Substitutions in a nanobody directed at a Negativicutes phosphoesterase

The target is a phosphoesterase from Negativicutes, possibly a single domain of it: MKIGIISDTHGHEMAWAHACERFFAGADLILHAGDVLYHGPRNPMKADYNPAGLVARINSCSVPVVIAKGNCDSSVDASCLEMPIEAPYAYVVWEGLRIVVTHGDAVMSDAEKDAMAKHLKADLFISGHIHQTVLEKRGATVFLNPGSAALSKRADGRNTVAVLEDGKIRIFDIDTGDVLHELAL

The starting nanobody, numbered sequentially like the target, is: QVQLVESGGGLVQAGGSLRLSCAASGRTDIIDYMGWFRQAPGKEREFVAVVYVRTGNRDYAHSVKGRFTISRDNAKNTVYLQMNSLKPEDTAVYYCAVRLEDEYGNYEQYWGQGTQVTVSS

Predicted structure:
């Protein structure tokens, strides 16, 4: 089992393309934690900002893509993408794992995330929004934020994705391939 | 507006240790991270280590991981960098860095004056 995990692409086509080419090869599923196409008023538009191109790549992806709605995702975006943008969260059961994906803009605190994860019996709880990486186990749940693939707010500026493969989660620097964090489920 | 007071630089032999400190004052209620960057002669300023205030998470540059340790005094808004097993390649001006995040999500980065670390072979 291999699952690609990406968030906060904000319309940056090449961030998606590089993640898929470099890290998501052979994935059974891709999970996007929201803020897919639109940069929002607080984010810069980088040279590869191309929402239409990103739509085309996501729609042509041969691997199923599940998207949780972020605060920048609009009804126009939902009409262009050929899969749902799910709200208030996406819920995925894959090979016995209960996976919850929610952008986190409405569930900000660790206490709120813990309560939601417990209620839904999540094995893996994925969020985005803050553009910073998180990977930690609390109680029976692993909490993951893959960071932003395009607009990192990490101090080191690294853009990131995550991969779940063979019961292990790794967070990668998209540009260098370095493993920044890892944790066994 | 944050004021930063750095200390702890100097000259040390390879294999030795130094400890840097940086105390922040002013708008410390909105600090997002505290950390260290360095600039060697003829090179650009590079990331060394960071601690994120809200989560306590720490990250290190690959070149210093296992040798340097960042820590923070929660009550004093002071960050420390313990530098062990120093190498000549660690010679640089070390800058304390503090990033603020305002209520609108805008970031503003503040820098210390820098402290020289020189590692002789």
């Amino acid at each position: 089992m291999k699952i690609g995990i990406i968030s906060d692409t904000h319309g940056h086509e090449m961030a998606w393309a590089h993640a898929c080419e470099r890290f998501f090869a052979g994935a059974d599923l891709i999970l996007h934690a929201g803020d897919v196409l639109y940069h929002g008023p607080r984010n810069p538009m980088k040279a590869d900002y191309n929402p239409a191109g990103l739509v085309a790549r996501i729609n042509s992806c041969s691997v199923p893509v599940v998207i949780a709605k972020g605060n920048c995702d609009s009804s126009v975006d939902a009409s262009c993408l050929e899969m749902p943008i799910e709200a208030p969260y996406a819920y995925v059961v894959w090979e016995g794992l209960r996976i919850v994906v929610t952008h986190g803009d409405a569930v900000m605190s660790d206490a709120e995330k813990d309560a939601m994860a417990k209620h839904l019996k999540a094995d893996l709880f994925i969020s985005g929004h803050i553009h910073q990486t998180v990977l930690e186990k609390r109680g029976a749940t692993v909490f993951l934020n893959p960071g932003s693939a395009a607009l990192s707010k990490r101090a080191d500026g690294r853009n990131t994705v995550a991969v779940l493969e063979d019961g292990k989660i790794r967070i990668f620097d998209i540009d260098t391939g370095d493993v920044l964090h890892e944790l066994a489920l | 507006q944050v004021q930063l007071v750095e200390s702890g630089g100097g000259l040390v032999q390879a294999g030795g240790s130094l400890r840097l400190s940086c105390a922040a004052s002013g708008r410390t209620d909105i600090i997002d991270y505290m950390g260290w960057f360095r600039q060697a002669p003829g090179k650009e300023r590079e990331f060394v280590a960071v601690v994120y205030v809200r989560t306590g998470n720490r990250d290190y540059a690959h070149s210093v991981k296992g040798r340097f340790t960042i820590s923070r005094d929660n009550a004093k808004n002071t960050v420390y960098l313990q530098m062990n097993s120093l190498k000549p390649e660690d010679t640089a001006v070390y800058y304390c860095a503090v990033r603020l995040e305002d209520e609108y999500g805008n970031y503003e980065q503040y820098w210390g004056q820098g402290t020289q670390v020189t590692v002789s072979s």

All structures and outcomes described here are computed, and none is measured in the laboratory.

The first variant combines D32I in CDR1 with R54Y in CDR2, where D32 only grazes target Q132 and R54 grazes target M108. It ranks far worse than the starting sequence. No reliable pose emerges, and such faint contacts do not explain the loss.

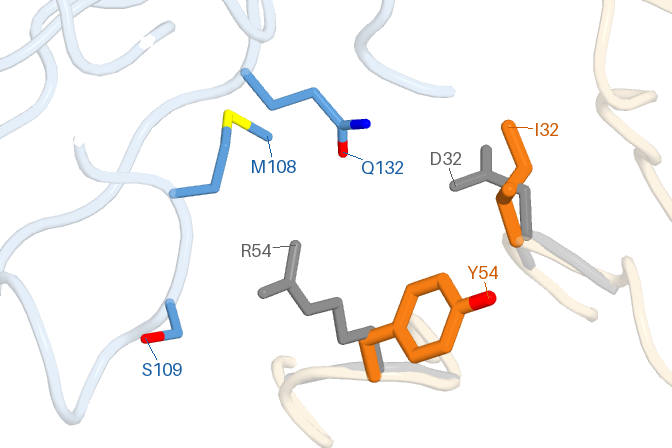
R54Y and D32I overlaid on the earlier pose near target M108, S109 and Q132, with old side chains gray, new ones orange and target residues blue. Dashes in these pictures mark polar contacts in a single prediction; the text goes by what most predictions agree on, which may be fewer bonds.

N57R in CDR2 and N106I in CDR3 replace asparagines with no lasting target contact. The variant ranks far better and becomes the parent sequence. R57 forms salt bridges with target D110 and E136 and packs against V134, despite the like charge of target R138 nearby. I106 stays unengaged, so the likelier cause is arginine reaching an acidic patch.

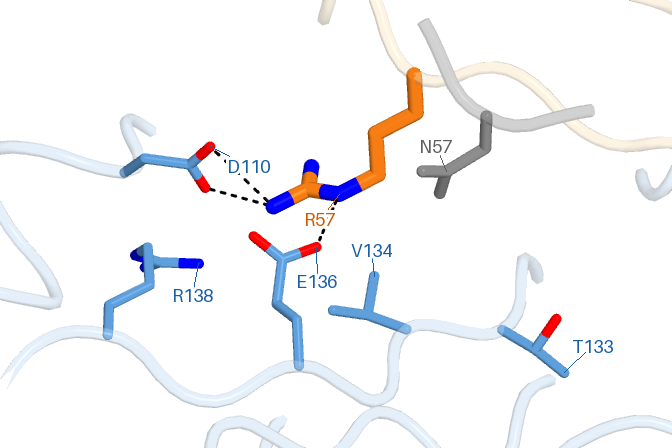
N57R with target D110, T133, V134, E136 and R138.

Y33T removes a CDR1 ring that rests on target A155. The ranking is essentially unchanged, and the parent sequence is kept. T33 makes no persistent contact and framework F47 also leaves A155, which suggests that this packing is dispensable.

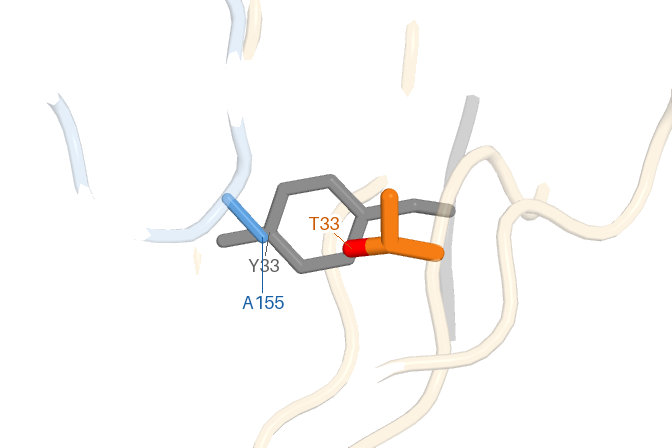
Y33T with target A155.

In CDR3, E101W replaces a glutamate that does not regularly touch the target. It is predicted to destabilize the complex greatly. W101 packs on target M108 and I130, but the pose shifts. Binder D32 gains a hydrogen bond to target Q132 and binder R54 pairs with target D110 and E136, while R57 loses D110 and V134, and binder Y52 loses Q132. Accommodating the indole probably costs a better arrangement.

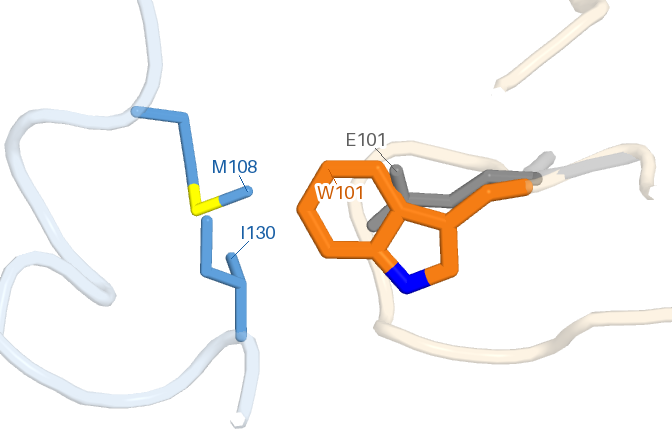
E101W with target M108 and I130, the old binder overlaid on the new pose.

Y33F removes only the hydroxyl from the ring lying on target A155. This variant ranks better and is carried forward as the parent sequence. F33 packs on the same alanine, so the contacts do not account for the gain, although a purely nonpolar ring may suit that methyl group better.

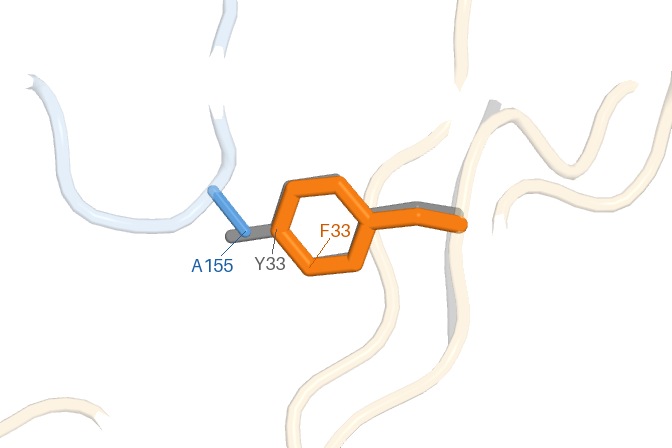
Y33F with target A155.

Y52V and Y104G remove tyrosines together. Y52, in CDR2, packs on target Q132 and hydrogen-bonds to the A155 backbone, while Y104, in CDR3, bonds through its own backbone to target R42. The result ranks far worse, and no pose is predicted with confidence. Valine cannot supply the bond to A155 and glycine may loosen CDR3, but the effects cannot be separated.

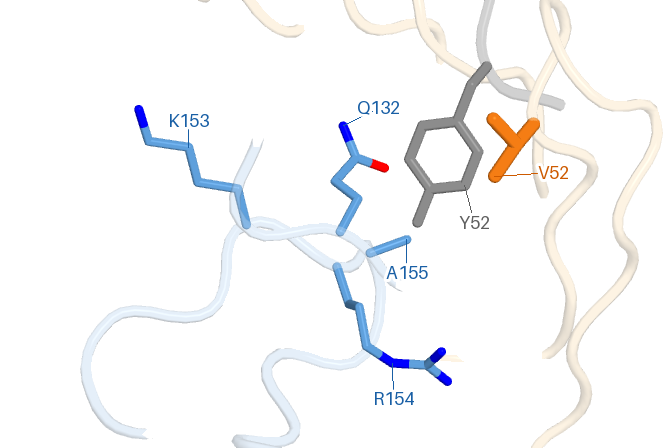
Y52V with target Q132, K153, R154 and A155.

G105A adds a methyl group where CDR3 just brushes target R42. Predicted stability stays about level, and the substitution is not retained. A105 packs against R42, apparently to little benefit.

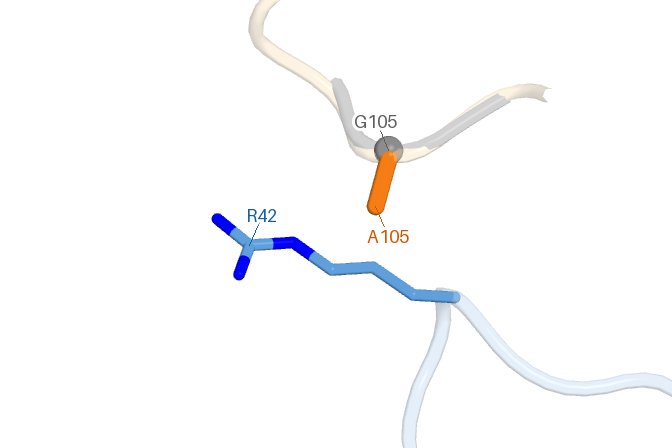
G105A with target R42.

Y104V and Y107W alter the CDR3 tyrosines that contact target R42 and K153, respectively. The variant ranks alongside the parent sequence, which stays. V104 keeps the backbone bond and packs on R42, suggesting that the ring is unnecessary. W107 makes no stable contact, but binder E101 gains a salt bridge to K153 and Y52 packs on target R154, perhaps in compensation.

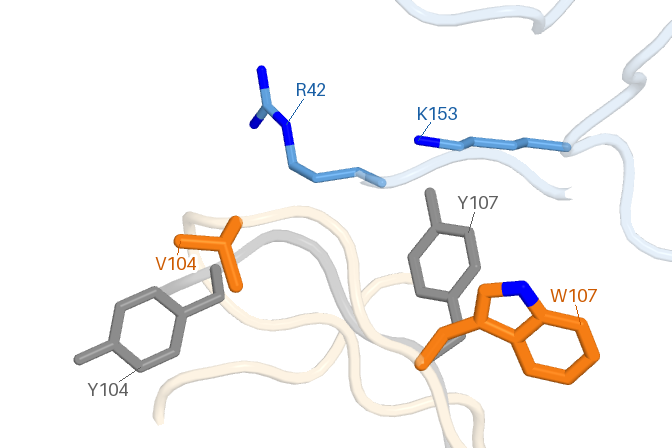
Y104V and Y107W with target R42 and K153.

I31L exchanges a CDR1 residue that has no sustained target contact for its isomer. The ranking hardly moves, and I31 is kept. Leucine is equally unengaged, so the altered branching probably matters little.

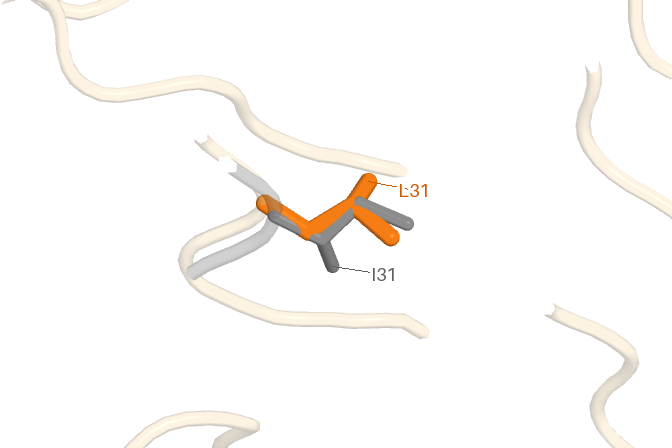
I31L, with no target residue close enough to draw.

R57N restores the original asparagine in place of the arginine that contacts target D110, E136 and V134. A large destabilization of the complex is predicted. The short, neutral N57 merely skims target T133. Since I106 remains, this variant isolates the value of R57 and supports crediting it with the earlier gain.

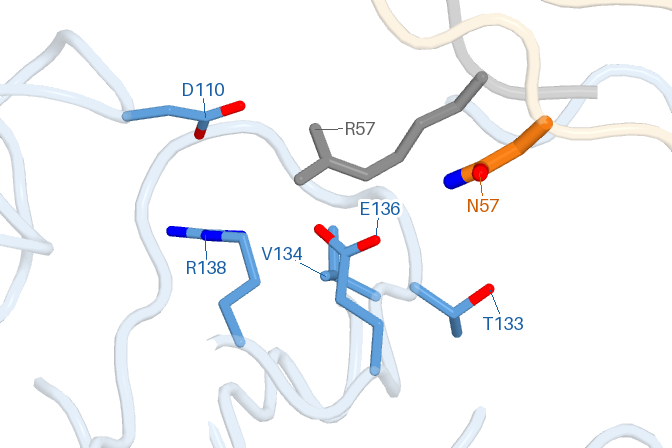
R57N with target D110, T133, V134, E136 and R138.

Y52L and D59Y both lie in CDR2, where Y52 contacts target Q132 and A155, and D59 forms a salt bridge with target R154 close to the like-charged D156. The pair ranks worse. L52 still packs on Q132 but loses the bond to A155. Y59 packs on target Q132 and H181 and hydrogen-bonds to the T133 backbone, which seemingly fails to repay the lost polar contacts.

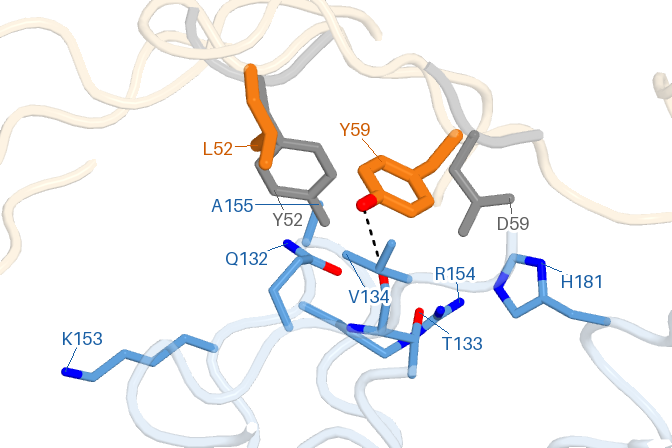
D59Y and Y52L with target Q132, T133, V134, K153, R154, A155 and H181.

R57E reverses the charge facing target D110 and E136, and the accompanying Y107R replaces the ring on target K153. This variant ranks far worse and yields no dependable pose. Each substitution would bring like charges together, so repulsion at either site is plausible.

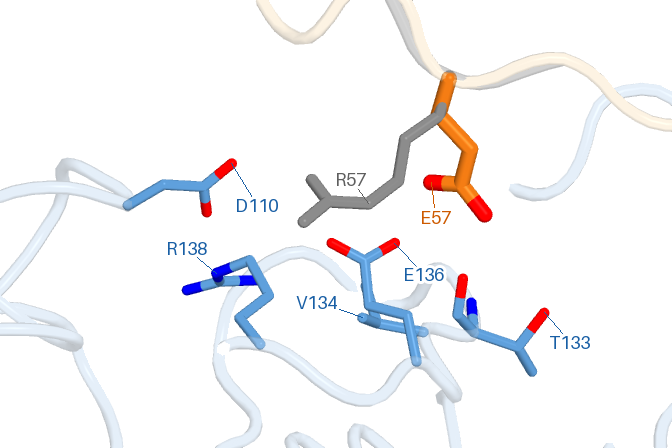
R57E overlaid on the earlier pose, with target D110, T133, V134, E136 and R138.

R57Y replaces the same salt-bridging arginine, while G105S enlarges the glycine beside target R42. Together they are predicted to destabilize the complex severely. Y57 packs on target T133 and V134 and hydrogen-bonds to the L135 backbone. S105 packs on R42, and binder D59 gains a bond to target H181, but Y104 loses its bond to R42. The missing positive charge is the likeliest cause, as with N57.

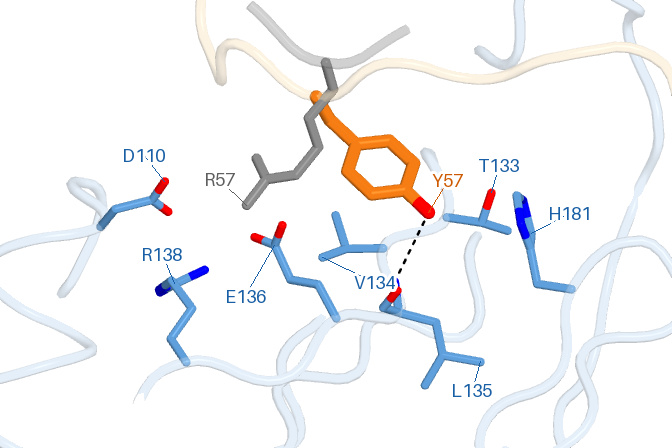
R57Y with target D110, T133, V134, L135, E136, R138 and H181.

Y52R and R57L change the CDR2 residues that bond to the target A155 backbone and to the acidic patch, respectively. The variant ranks far below the parent sequence, with no trustworthy pose. Leucine cannot form salt bridges, and R52 might be repelled by target K153 and R154; either could be responsible.

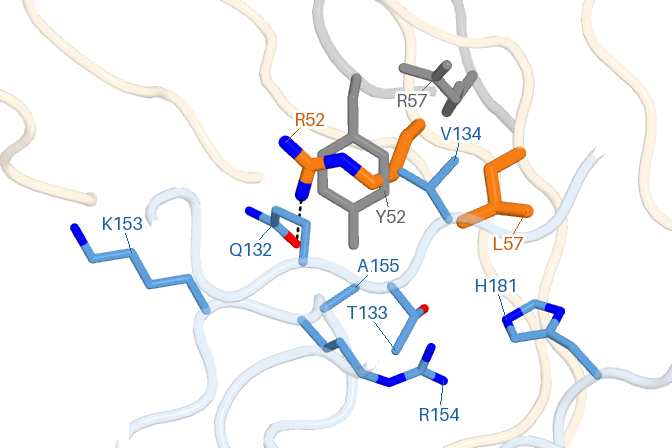
R57L and Y52R with target Q132, T133, V134, K153, R154, A155 and H181.

D32I is next paired with Y52W. D32 lightly touches target Q132, on which Y52 packs while bonding to A155. The combination ranks far worse. I32 makes no lasting contact, W52 only grazes target Q132, K153 and A155, and R57 loses D110, E136 and V134. The bulkier ring may displace CDR2, although D32I, also present in the poorly ranked first variant, could contribute.

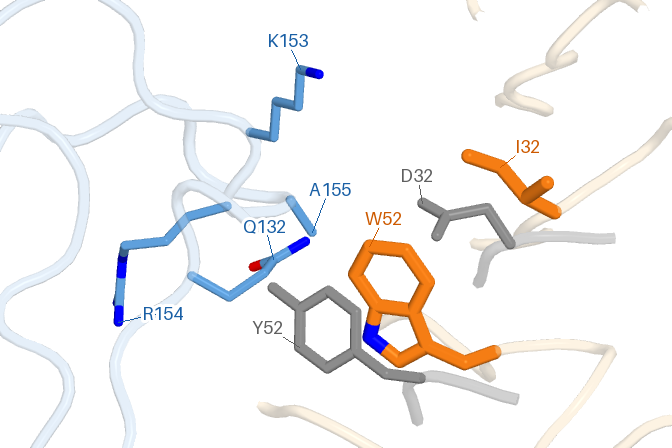
Y52W and D32I with target Q132, K153, R154 and A155.

R99W replaces the CDR3 arginine that hydrogen-bonds to the backbone of target K153. The predicted destabilization is large, and no convincing pose is found. A rigid indole probably cannot reproduce the bond made by the long, flexible arginine, and may crowd the target loop.

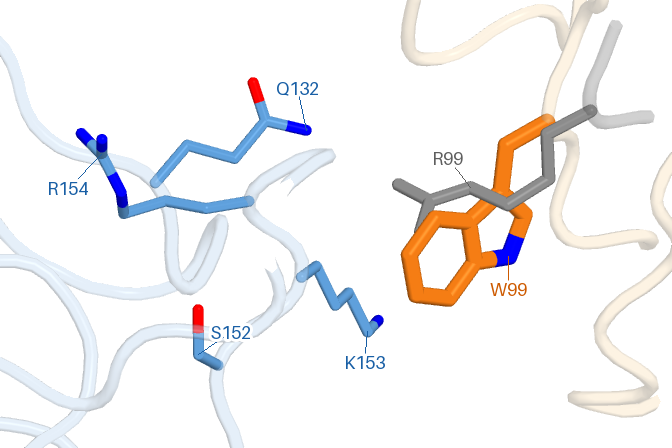
R99W with target Q132, S152, K153 and R154.

D59Q neutralizes the partner of target R154, and G105E places an acid where glycine skirts target R42. The ranking shows no appreciable change, so neither is adopted. Q59 hydrogen-bonds to target D156, while E105 packs on R42 and forms a salt bridge with target K153. These contacts may offset the lost pairing with R154.

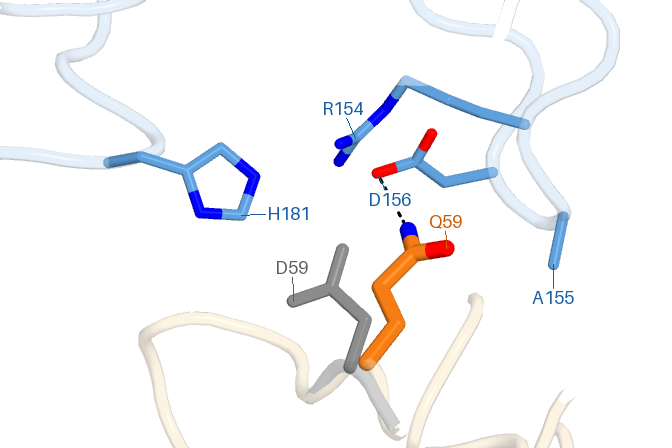
D59Q with target R154, A155, D156 and H181.

Y107W, now alone, enlarges the ring that packs on target K153. It ranks about the same as the parent sequence, which is kept. W107 again lacks a stable contact and Y104 loses its bond to target R42, but E101 pairs with K153 and Y52 packs on target R154 and A155. The exchanges appear to balance.

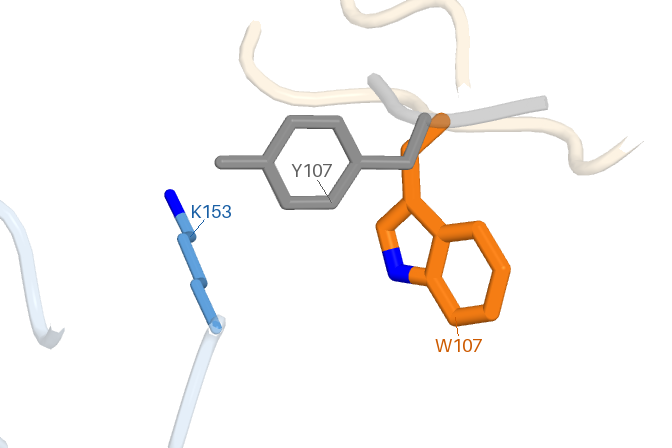
Y107W with target K153.

The best design carries Y33F, N57R and N106I, has a confidently predicted interface and ranks far better than the start: QVQLVESGGGLVQAGGSLRLSCAASGRTDIIDFMGWFRQAPGKEREFVAVVYVRTGRRDYAHSVKGRFTISRDNAKNTVYLQMNSLKPEDTAVYYCAVRLEDEYGIYEQYWGQGTQVTVSS

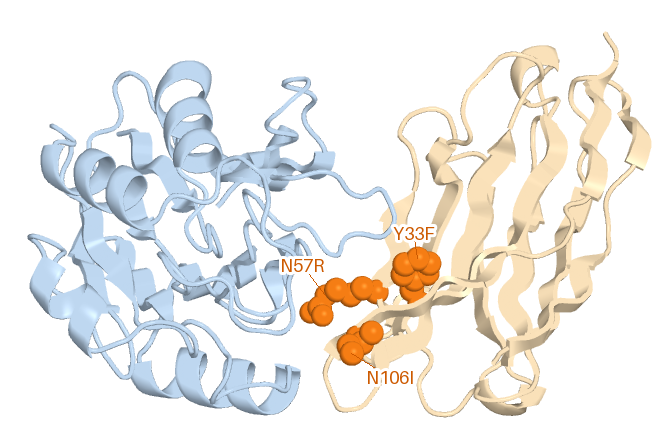
The final complex, with the target pale blue, the binder pale orange and side chains differing from the start as orange spheres.

The predictions favor a binder that holds the target's K153 to D156 loop while reaching its acidic D110 and E136. The clearest requirement is arginine at binder position 57, followed by arginine at 99 for the K153 backbone. Tyrosine appears preferred at 52, where its hydroxyl can bond to the A155 backbone, though it is only ever replaced alongside other substitutions. Phenylalanine is the best residue tried at 33, joining binder F47 and V50 around target A155. Binder K65 also bonds to the target L180 backbone, but its importance is untested.

Binder positions 31, 104, 105 and 107 tolerate some change without gain, as does 59 when glutamine accompanies E105. The predictions disfavor neutral or acidic replacements at 57 and tryptophan at 99 or 101, and they counsel caution with D32I. Added packing elsewhere does not make up for losing the salt bridges of R57 in any variant examined.